Client: The target is an ACT domain-containing protein from Phycisphaerae: MFNIDTCTVYNFHLPDHPGVLLAFANRLRTADIPLKALWAQGKSKVDARIRCIPERDPQFRDFAQSAELELNEEIVVYITAIDSGGEFHKLLERIASANININEMQAVNFGGETGWMIWTDEEQIEPLIESIR

The starting binder is an antibody Fv: VH: EVQLQESGPSLVKPSQTLSLTCSVTGDKLKGQDWSWIRKFPGNKLEYMGYIYNKYNTYYHPSLKSRISITRDTSKNQYYLQLNSVTTEDTATYYCARLGLGYWGQGTSVTVSS VL: DIVLTQSPATLSVTPGDSVSLSCRASQSVSKFLHWYQQKSHESPRLLIKYASESMSGIPSRFSGSGSGTDFTLSINSVETEDFGMYFCQQSFDDPSTFGGGTKLEIK

The predicted pose of the binder on its target:
Amino acid sequence: MFNIDTCTVYNFHLPDHPGVLLAFANRLRTADIPLKALWAQGKSKVDARIRCIPERDPQFRDFAQSAELELNEEIVVYITAIDSGGEFHKLLERIASANININEMQAVNFGGETGWMIWTDEEQIEPLIESIR
Amino acid sequence: EVQLQESGPSLVKPSQTLSLTCSVTGDKLKGQDWSWIRKFPGNKLEYMGYIYNKYNTYYHPSLKSRISITRDTSKNQYYLQLNSVTTEDTATYYCARLGLGYWGQGTSVTVSS
Amino acid sequence: DIVLTQSPATLSVTPGDSVSLSCRASQSVSKFLHWYQQKSHESPRLLIKYASESMSGIPSRFSGSGSGTDFTLSINSVETEDFGMYFCQQSFDDPSTFGGGTKLEIK
Repeated sequence: MFNIDTCTVYNFHLPDHPGVLLAFANRLRTADIPLKALWAQGKSKVDARIRCIPERDPQFRDFAQSAELELNEEIVVYITAIDSGGEFHKLLERIASANININEMQAVNFGGETGWMIWTDEEQIEPLIESIR
Repeated sequence: EVQLQESGPSLVKPSQTLSLTCSVTGDKLKGQDWSWIRKFPGNKLEYMGYIYNKYNTYYHPSLKSRISITRDTSKNQYYLQLNSVTTEDTATYYCARLGLGYWGQGTSVTVSS
Repeated sequence: DIVLTQSPATLSVTPGDSVSLSCRASQSVSKFLHWYQQKSHESPRLLIKYASESMSGIPSRFSGSGSGTDFTLSINSVETEDFGMYFCQQSFDDPSTFGGGTKLEIK
């Protein structure tokens, strides 16, 4: 059985040099801002792309404004299930049957529960949610 | 400078739906949190909820079954809909950009037969 | 829900007095505690954000302190324009909640 929701992935840029992620993490700790997820990717010799999902979006957005981070946002369909086998295949069958194009997907399994994050075009978010319900 | 202005009826009958509009000038709705707060007789404030976008909203649990907060970025307005009102919903209603301390002037709504 | 208890409910003072208004949270809200002033027929005015950060344009006689569960708004040398209602608000956890208010009135 799939549990389905939406979440916002916030992305922004930091200078790409040693210690920048630690400095960012220290700022989050000082502000008491917990995250659910964090991705950091070096894009160039001077630029790193950070993507994150905060535990509480308004706290993070207020922190980001105070820290003068230029946020961009992506709406992601977030799906969870106890994956005993075959749930991923069932998920993909539903998406394909609804003619949904997956732009990006990430999947993580912890303790027998799997979470899938699916990026699609904005106009396809509602059709995607309906295809899984 | 950001300005918020509530508009809507001042009198609503029990069991009807209260609908309010917040008109925002001086900033765009997109990318910001927009809240509704109400103040009851006796000076009690209640946070009702917020909208950030269509997929990122929050509603107070006691109101969740009958509240809706929506927005129209083309009109730079956001809305409160509260269904099945009772006399206990009589309050002054404020729209607000809380993180920056911007509030509308408030609109008084009485729920009465 | 996190309950904020403000005390006293009413504080009667003479202009020039220094006062402290208390806000106690039912559980830790870290520093996510904010103070508002609301005068008759006006919208709330944000004074202090994050327990102790004064908003731009707020007179220096207002200051905030505390973290966790105990918070204080201090007004050094109350002026006649300061009389009105004062509310605390927590933004640590949903739903955000307000205290019951303290009325600051002339003695």

Where do they meet?

Consultant: Numbering sequentially along each chain, the site centers on target Arg56 to Gln65, a mostly helical stretch. Heavy Asp33 pairs with target Arg61, and light CDR3 meets target Arg56 and Gln59. Heavy CDR2 reaches across to target Glu73, Ile75 and Ile125. All binding verdicts here are computed from predicted structures, so neither structures nor outcomes are measured.

Client: What happens with heavy Y52I, heavy L100F and light D94F?

Consultant: They are predicted to be very harmful, and no reliable pose emerges. Heavy Tyr52 originally lies against target Tyr10, Arg61 and Glu73, hydrogen-bonding to the glutamate, while light Asp94 pairs with target Arg56. Nonpolar replacements can make neither bond. Heavy Leu100 only grazes target Gln65, but the blame cannot be apportioned.

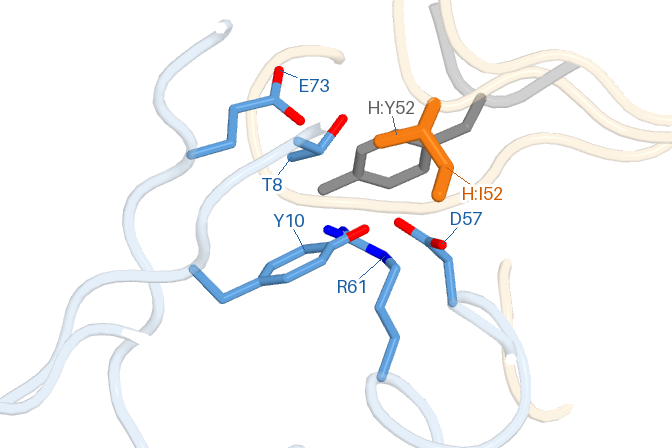
Heavy Y52I near target Tyr10, Arg61 and Glu73, with the old side chain gray, the new one orange and target residues blue. Throughout, dashed lines are the polar contacts of just the one model drawn; only those that persist from model to model count as bonds in the text.

Client: And heavy N53L?

Consultant: Expect sharply reduced affinity relative to the start. Heavy Asn53 merely brushes target Ile75, yet with leucine the binder has no dependable placement. The contacts don't explain this; asparagine may support the loop's shape.

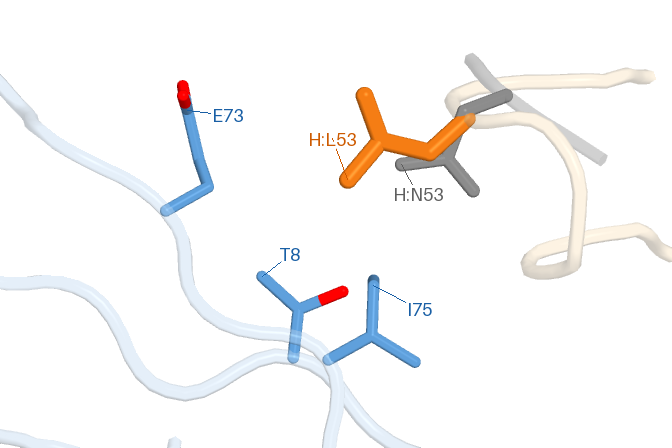
Heavy N53L near target Thr8, Glu73 and Ile75.

Client: What about heavy Q32R?

Consultant: It is predicted to be helpful and becomes the running best. Neither side chain holds a target contact, so the effect is presumably indirect. Heavy Asp33 now rests against target Pro58 and light Ser30 against target Asp32, while light Lys49 loses its salt bridge to target Asp62.

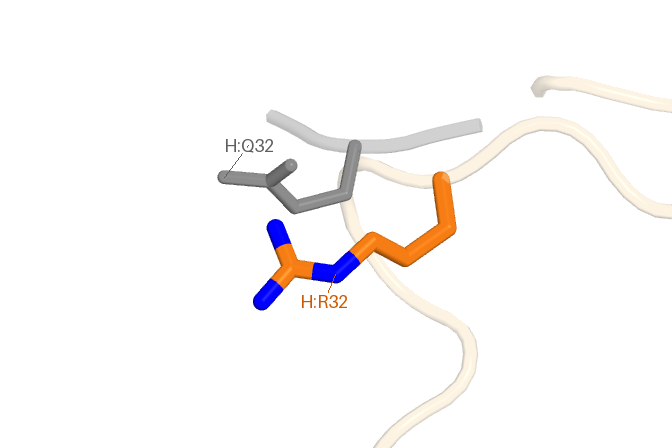
Heavy Q32R, with no target residue close enough to draw.

Client: Keeping that, how does heavy Y50R fare?

Consultant: It is expected to reduce affinity greatly. Arginine touches target Pro58 as tyrosine does, but puts positive charge beside target Arg61, a likely repulsion. Heavy Lys54 and Tyr55 also lose their polar bonds to target Glu126.

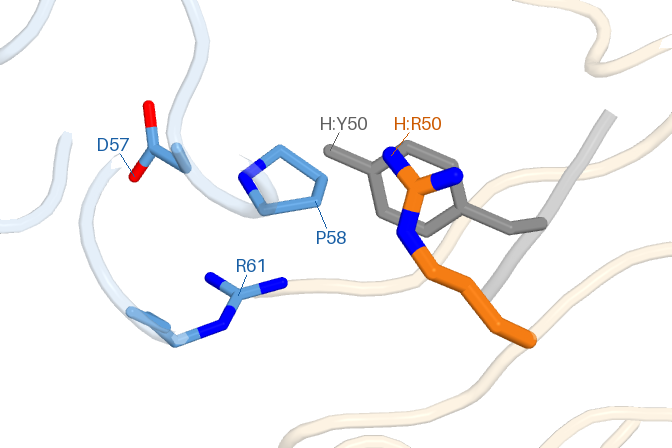
Heavy Y50R near target Asp57, Pro58 and Arg61.

Client: What does heavy G101E do?

Consultant: On this running best, it is predicted to be very harmful. Neither residue engages the target steadily, though the packing gained with heavy Q32R disappears. The contacts give no direct cause.

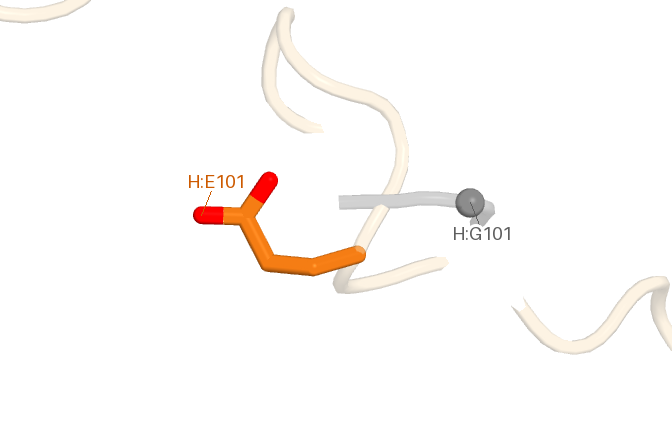
Heavy G101E, with no target residue within drawing range.

Client: How about heavy Y52L with light F32L and F92T?

Consultant: Much lower affinity is expected, with no trustworthy pose. Three aromatic residues go at once: heavy Tyr52, against target Arg61 and Glu73; light Phe32, against target Asp32, Ile33 and Gln59; and light Phe92, with backbone hydrogen bonds to target Arg56 and Gln59. Smaller side chains may leave gaps, but their effects aren't separated.

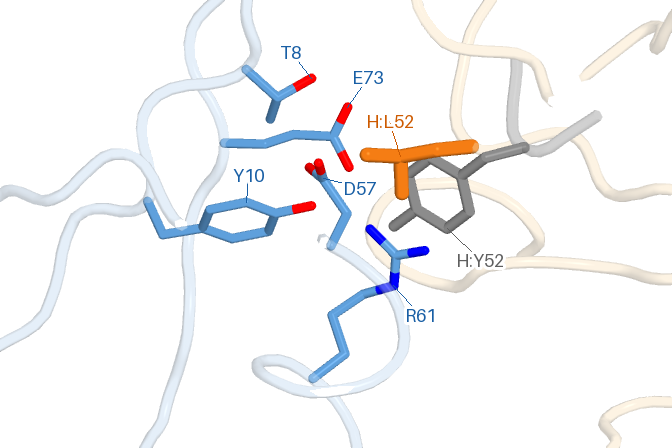
Heavy Y52L near target Tyr10, Arg61 and Glu73.

Client: And heavy N56E alone?

Consultant: Here that substitution is predicted to be very harmful. Asparagine's hydrogen bonds to target Thr8 and Asp57 give way to a salt bridge with target Arg61, with the new negative charge close to that aspartate. Heavy Asp33 leaves target Pro58, and heavy Tyr55 loses its backbone hydrogen bond to target Thr6. In this setting, the bridge apparently fails to compensate.

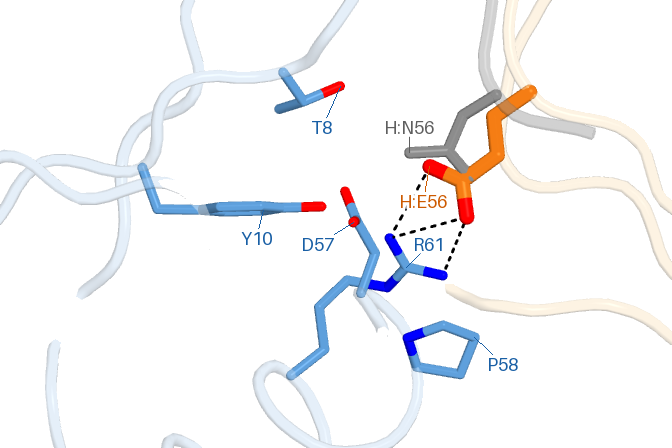
Heavy N56E near target Thr8, Asp57 and Arg61.

Client: What of heavy G99P with light F92K and D94Y?

Consultant: This variant is expected to enhance affinity, and all three substitutions carry forward. Light Tyr94 lies against target Arg56, which the aspartate by now only skims. Light Lys92 keeps the backbone hydrogen bond to target Arg56 but loses the one to Gln59. Heavy position 99 still has no steady contact, although proline might stiffen the loop, and neighboring heavy Leu98 now meets target Pro58. No single substitution can claim the gain.

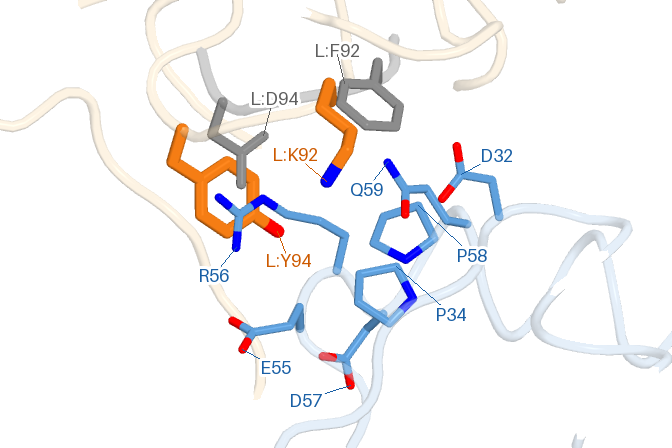
Light F92K and D94Y near target Arg56, Pro58 and Gln59.

Client: Suppose we take heavy Y52Q and Y55F with light Y94D?

Consultant: The combination is predicted to be harmful. Heavy Gln52 stays against target Arg61 but trades Glu73 for hydrogen bonds to target Thr8, Tyr10 and Asp57, while heavy Asn56 loses its bond to that aspartate. Heavy Phe55 retains the ring's packing without the hydrogen bond to target Glu126. Light Asp94 replaces packing against target Arg56 with a salt bridge. New polar bonds evidently guarantee no gain.

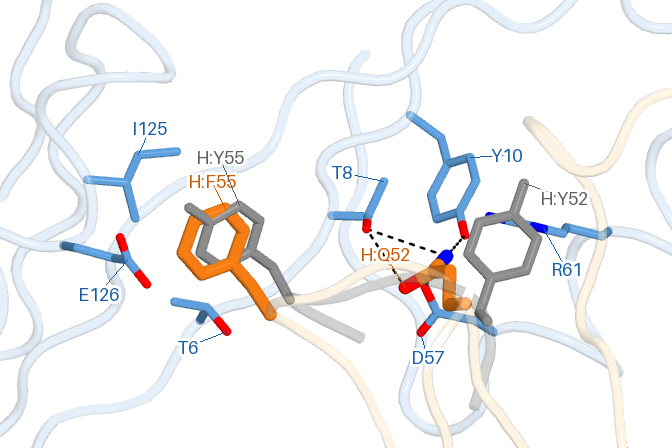
Heavy Y55F and Y52Q near target Thr6, Thr8, Tyr10, Asp57 and Glu126.

Client: What about heavy Y52H, N56E and T57I?

Consultant: Together they are predicted to be helpful, giving a new running best. Heavy His52 preserves tyrosine's packing against target Arg61 and Glu73 and its hydrogen bond to the latter. Heavy Glu56 again swaps its hydrogen bonds for a bridge to target Arg61, and presses against target Asp57 despite their like charges. Heavy position 57 has no steady contact either way.

Light Lys31 gains a hydrogen bond to the backbone of target Thr30, and light Tyr50 settles against target Asp62, while some packing at target Pro58 and the backbone bond to target Thr6 are lost. Perhaps the smaller histidine accommodates the glutamate, but other residues also differ from the earlier heavy N56E variant.

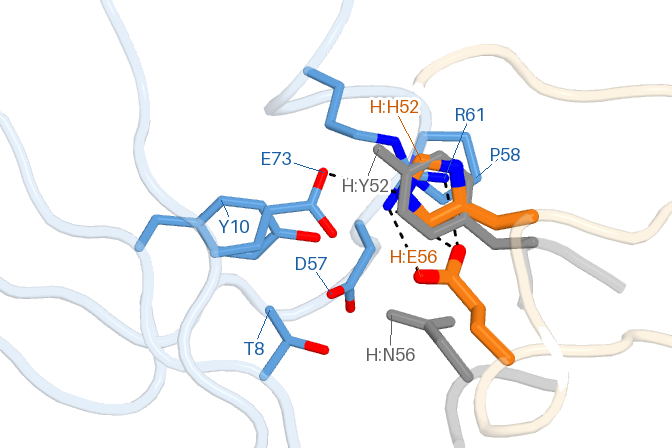
Heavy N56E and Y52H near target Asp57, Arg61 and Glu73.

Client: From there, heavy Y55L?

Consultant: Affinity is expected to fall steeply. Tyrosine spans target Thr6, Ile75 and Ile125, whereas leucine reaches only Ile75. This largely nonpolar patch seems to need the breadth of a ring.

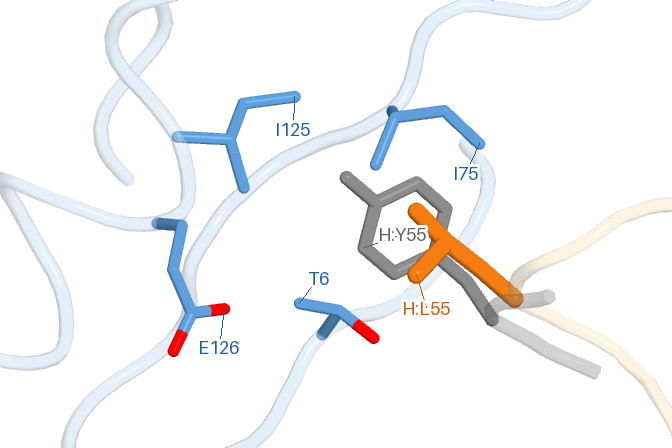
Heavy Y55L near target Thr6, Ile75 and Ile125.

Client: And heavy G101E with light S54L and K92F?

Consultant: They are predicted to be harmless but bring no gain, so the running best stands. Light Phe92 removes a positive charge beside target Arg56, lies against it, and makes backbone hydrogen bonds to it and target Gln59. The other two positions remain without steady contacts, and heavy Glu56 loses its packing against target Asp57.

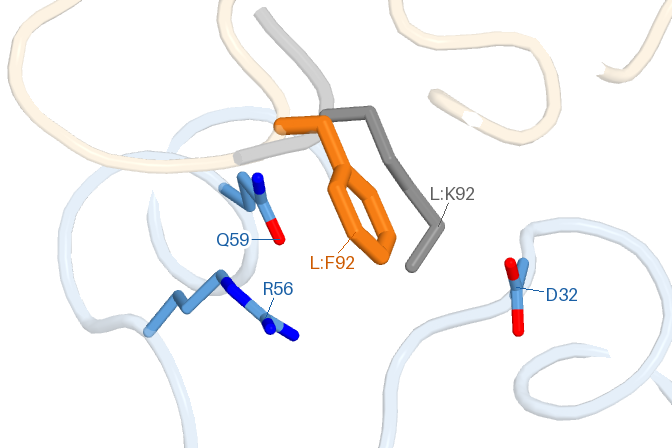
Light K92F near target Asp32, Arg56 and Gln59.

Client: How does heavy Y55G fare?

Consultant: It is predicted to be severely harmful, leaving the pose uncertain. Glycine has no side chain to cover target Thr6, Ile75 and Ile125, and may also loosen the loop.

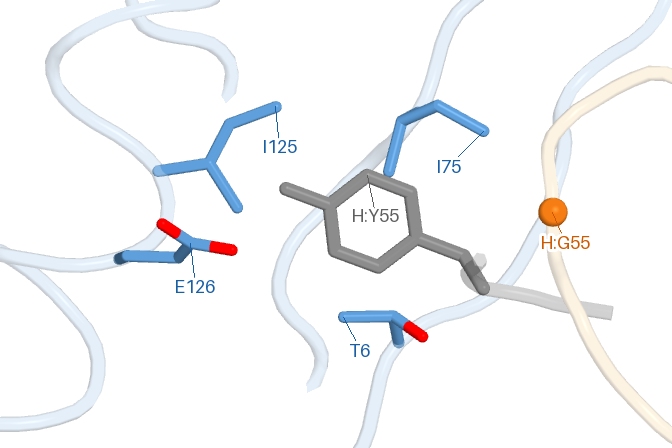
Heavy Y55G, laid onto the earlier design's pose, near target Thr6, Ile75 and Ile125.

Client: What about heavy G101E alone on this running best?

Consultant: Expected affinity is about unchanged, and the substitution isn't kept. The position still makes no steady contact, though light Lys31 loses its bond to target Thr30. Its earlier large penalty apparently depends on the surrounding sequence.

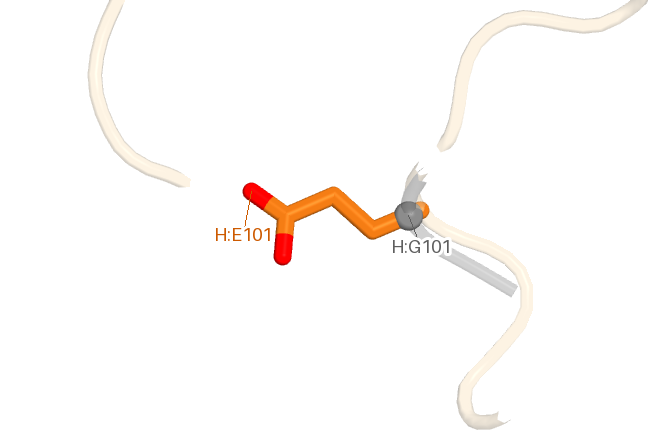
Heavy G101E, with no target residue near enough to show.

Client: And light S91P, K92R and Y94F?

Consultant: These are predicted to be harmless, without displacing the running best. Light Pro91 loses serine's backbone hydrogen bond to target Gln59. Light Arg92 bridges to target Asp32 and adds packing and a backbone bond at target Arg56, though like charges remain close. Light Phe94 gives up tyrosine's faint touches on target Arg56 and Pro58. Gains and losses may cancel.

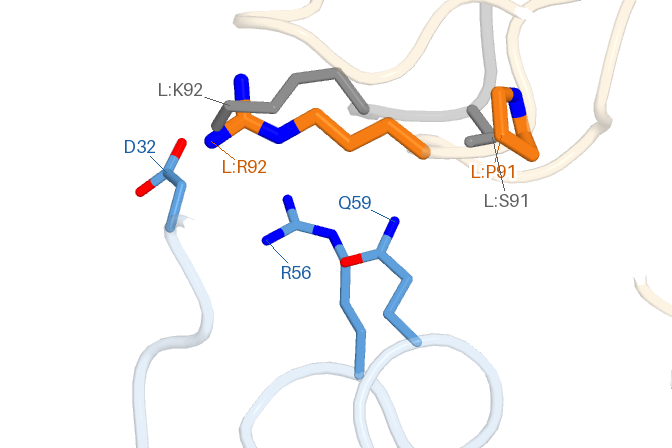
Light K92R and S91P near target Asp32, Arg56 and Gln59.

Client: What happens with heavy H52T and Y55F plus light Y94R?

Consultant: A large reduction in affinity is expected, and no convincing pose appears. Threonine is probably too short to replace heavy His52 against target Arg61 and Glu73, and light Arg94 could repel target Arg56. Heavy Phe55 keeps a ring but lacks the hydroxyl. Any of them could contribute.

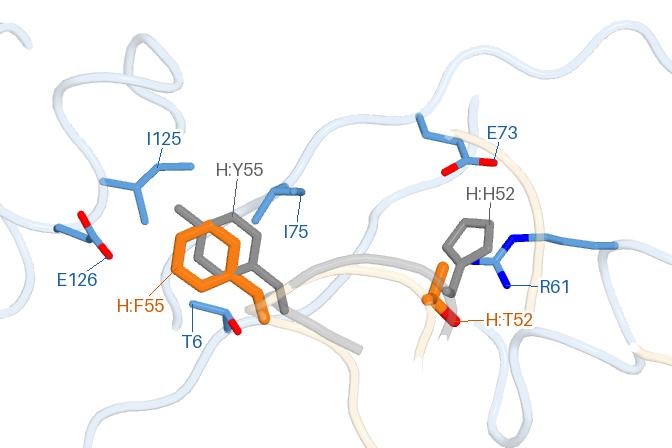
Heavy Y55F and H52T near target Arg61, Glu73, Ile75 and Ile125.

Client: How about heavy H52Y and E56N with light K31F?

Consultant: That variant is predicted to be harmful. Heavy Tyr52 matches histidine's contacts, and heavy Asn56 regains hydrogen bonds to target Thr8 and Asp57 but surrenders the bridge to target Arg61. Light Phe31 lies against target Ala31 and Asp32, without lysine's bond to target Thr30. Those losses may outweigh the contacts recovered at target Pro58 and Thr6.

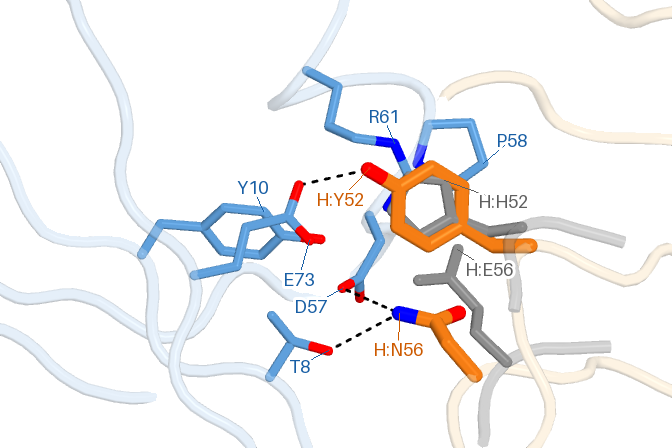
Heavy E56N and H52Y near target Thr8, Asp57, Arg61 and Glu73.

Client: Which design is best overall?

Consultant: The one carrying heavy Q32R, Y52H, N56E, T57I and G99P with light F92K and D94Y. It has a confidently modelled interface and is expected to bind far better than the start. Its sequence is: VH: EVQLQESGPSLVKPSQTLSLTCSVTGDKLKGRDWSWIRKFPGNKLEYMGYIHNKYEIYYHPSLKSRISITRDTSKNQYYLQLNSVTTEDTATYYCARLPLGYWGQGTSVTVSS VL: DIVLTQSPATLSVTPGDSVSLSCRASQSVSKFLHWYQQKSHESPRLLIKYASESMSGIPSRFSGSGSGTDFTLSINSVETEDFGMYFCQQSKDYPSTFGGGTKLEIK

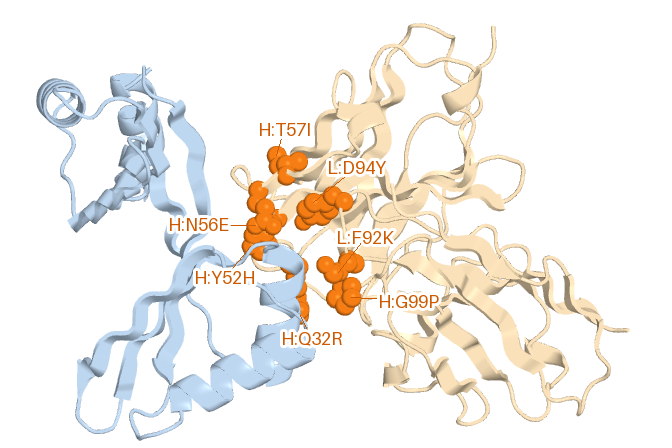
The whole final complex, with the target pale blue, the binder pale orange and side chains that differ from the start as orange spheres.

Client: So what does this target want from a binder?

Consultant: The predictions favor a broad aromatic side chain at heavy 55, covering target Thr6, Ile75 and Ile125. At heavy 52 they favor a hydrogen-bonding ring, histidine or tyrosine, against target Arg61 and Glu73, though that evidence comes from combined substitutions. Heavy Tyr50 covers target Pro58, and heavy Asp33 supplies negative charge for target Arg61. Heavy Glu56 does too, but is favored only alongside other changes.

On the light chain, the best design sets Phe32 against target Asp32, Ile33 and Gln59. It uses light Ser30, Lys31 and Tyr50 as hydrogen-bond donors and light Asp93 as a partner for target Arg56. Light 92 appears tolerant of several side chains.

The predictions argue against leucine or glycine at heavy 55, losing the ring at heavy 52, leucine at heavy 53, and arginine at heavy 50, where its charge sits beside target Arg61.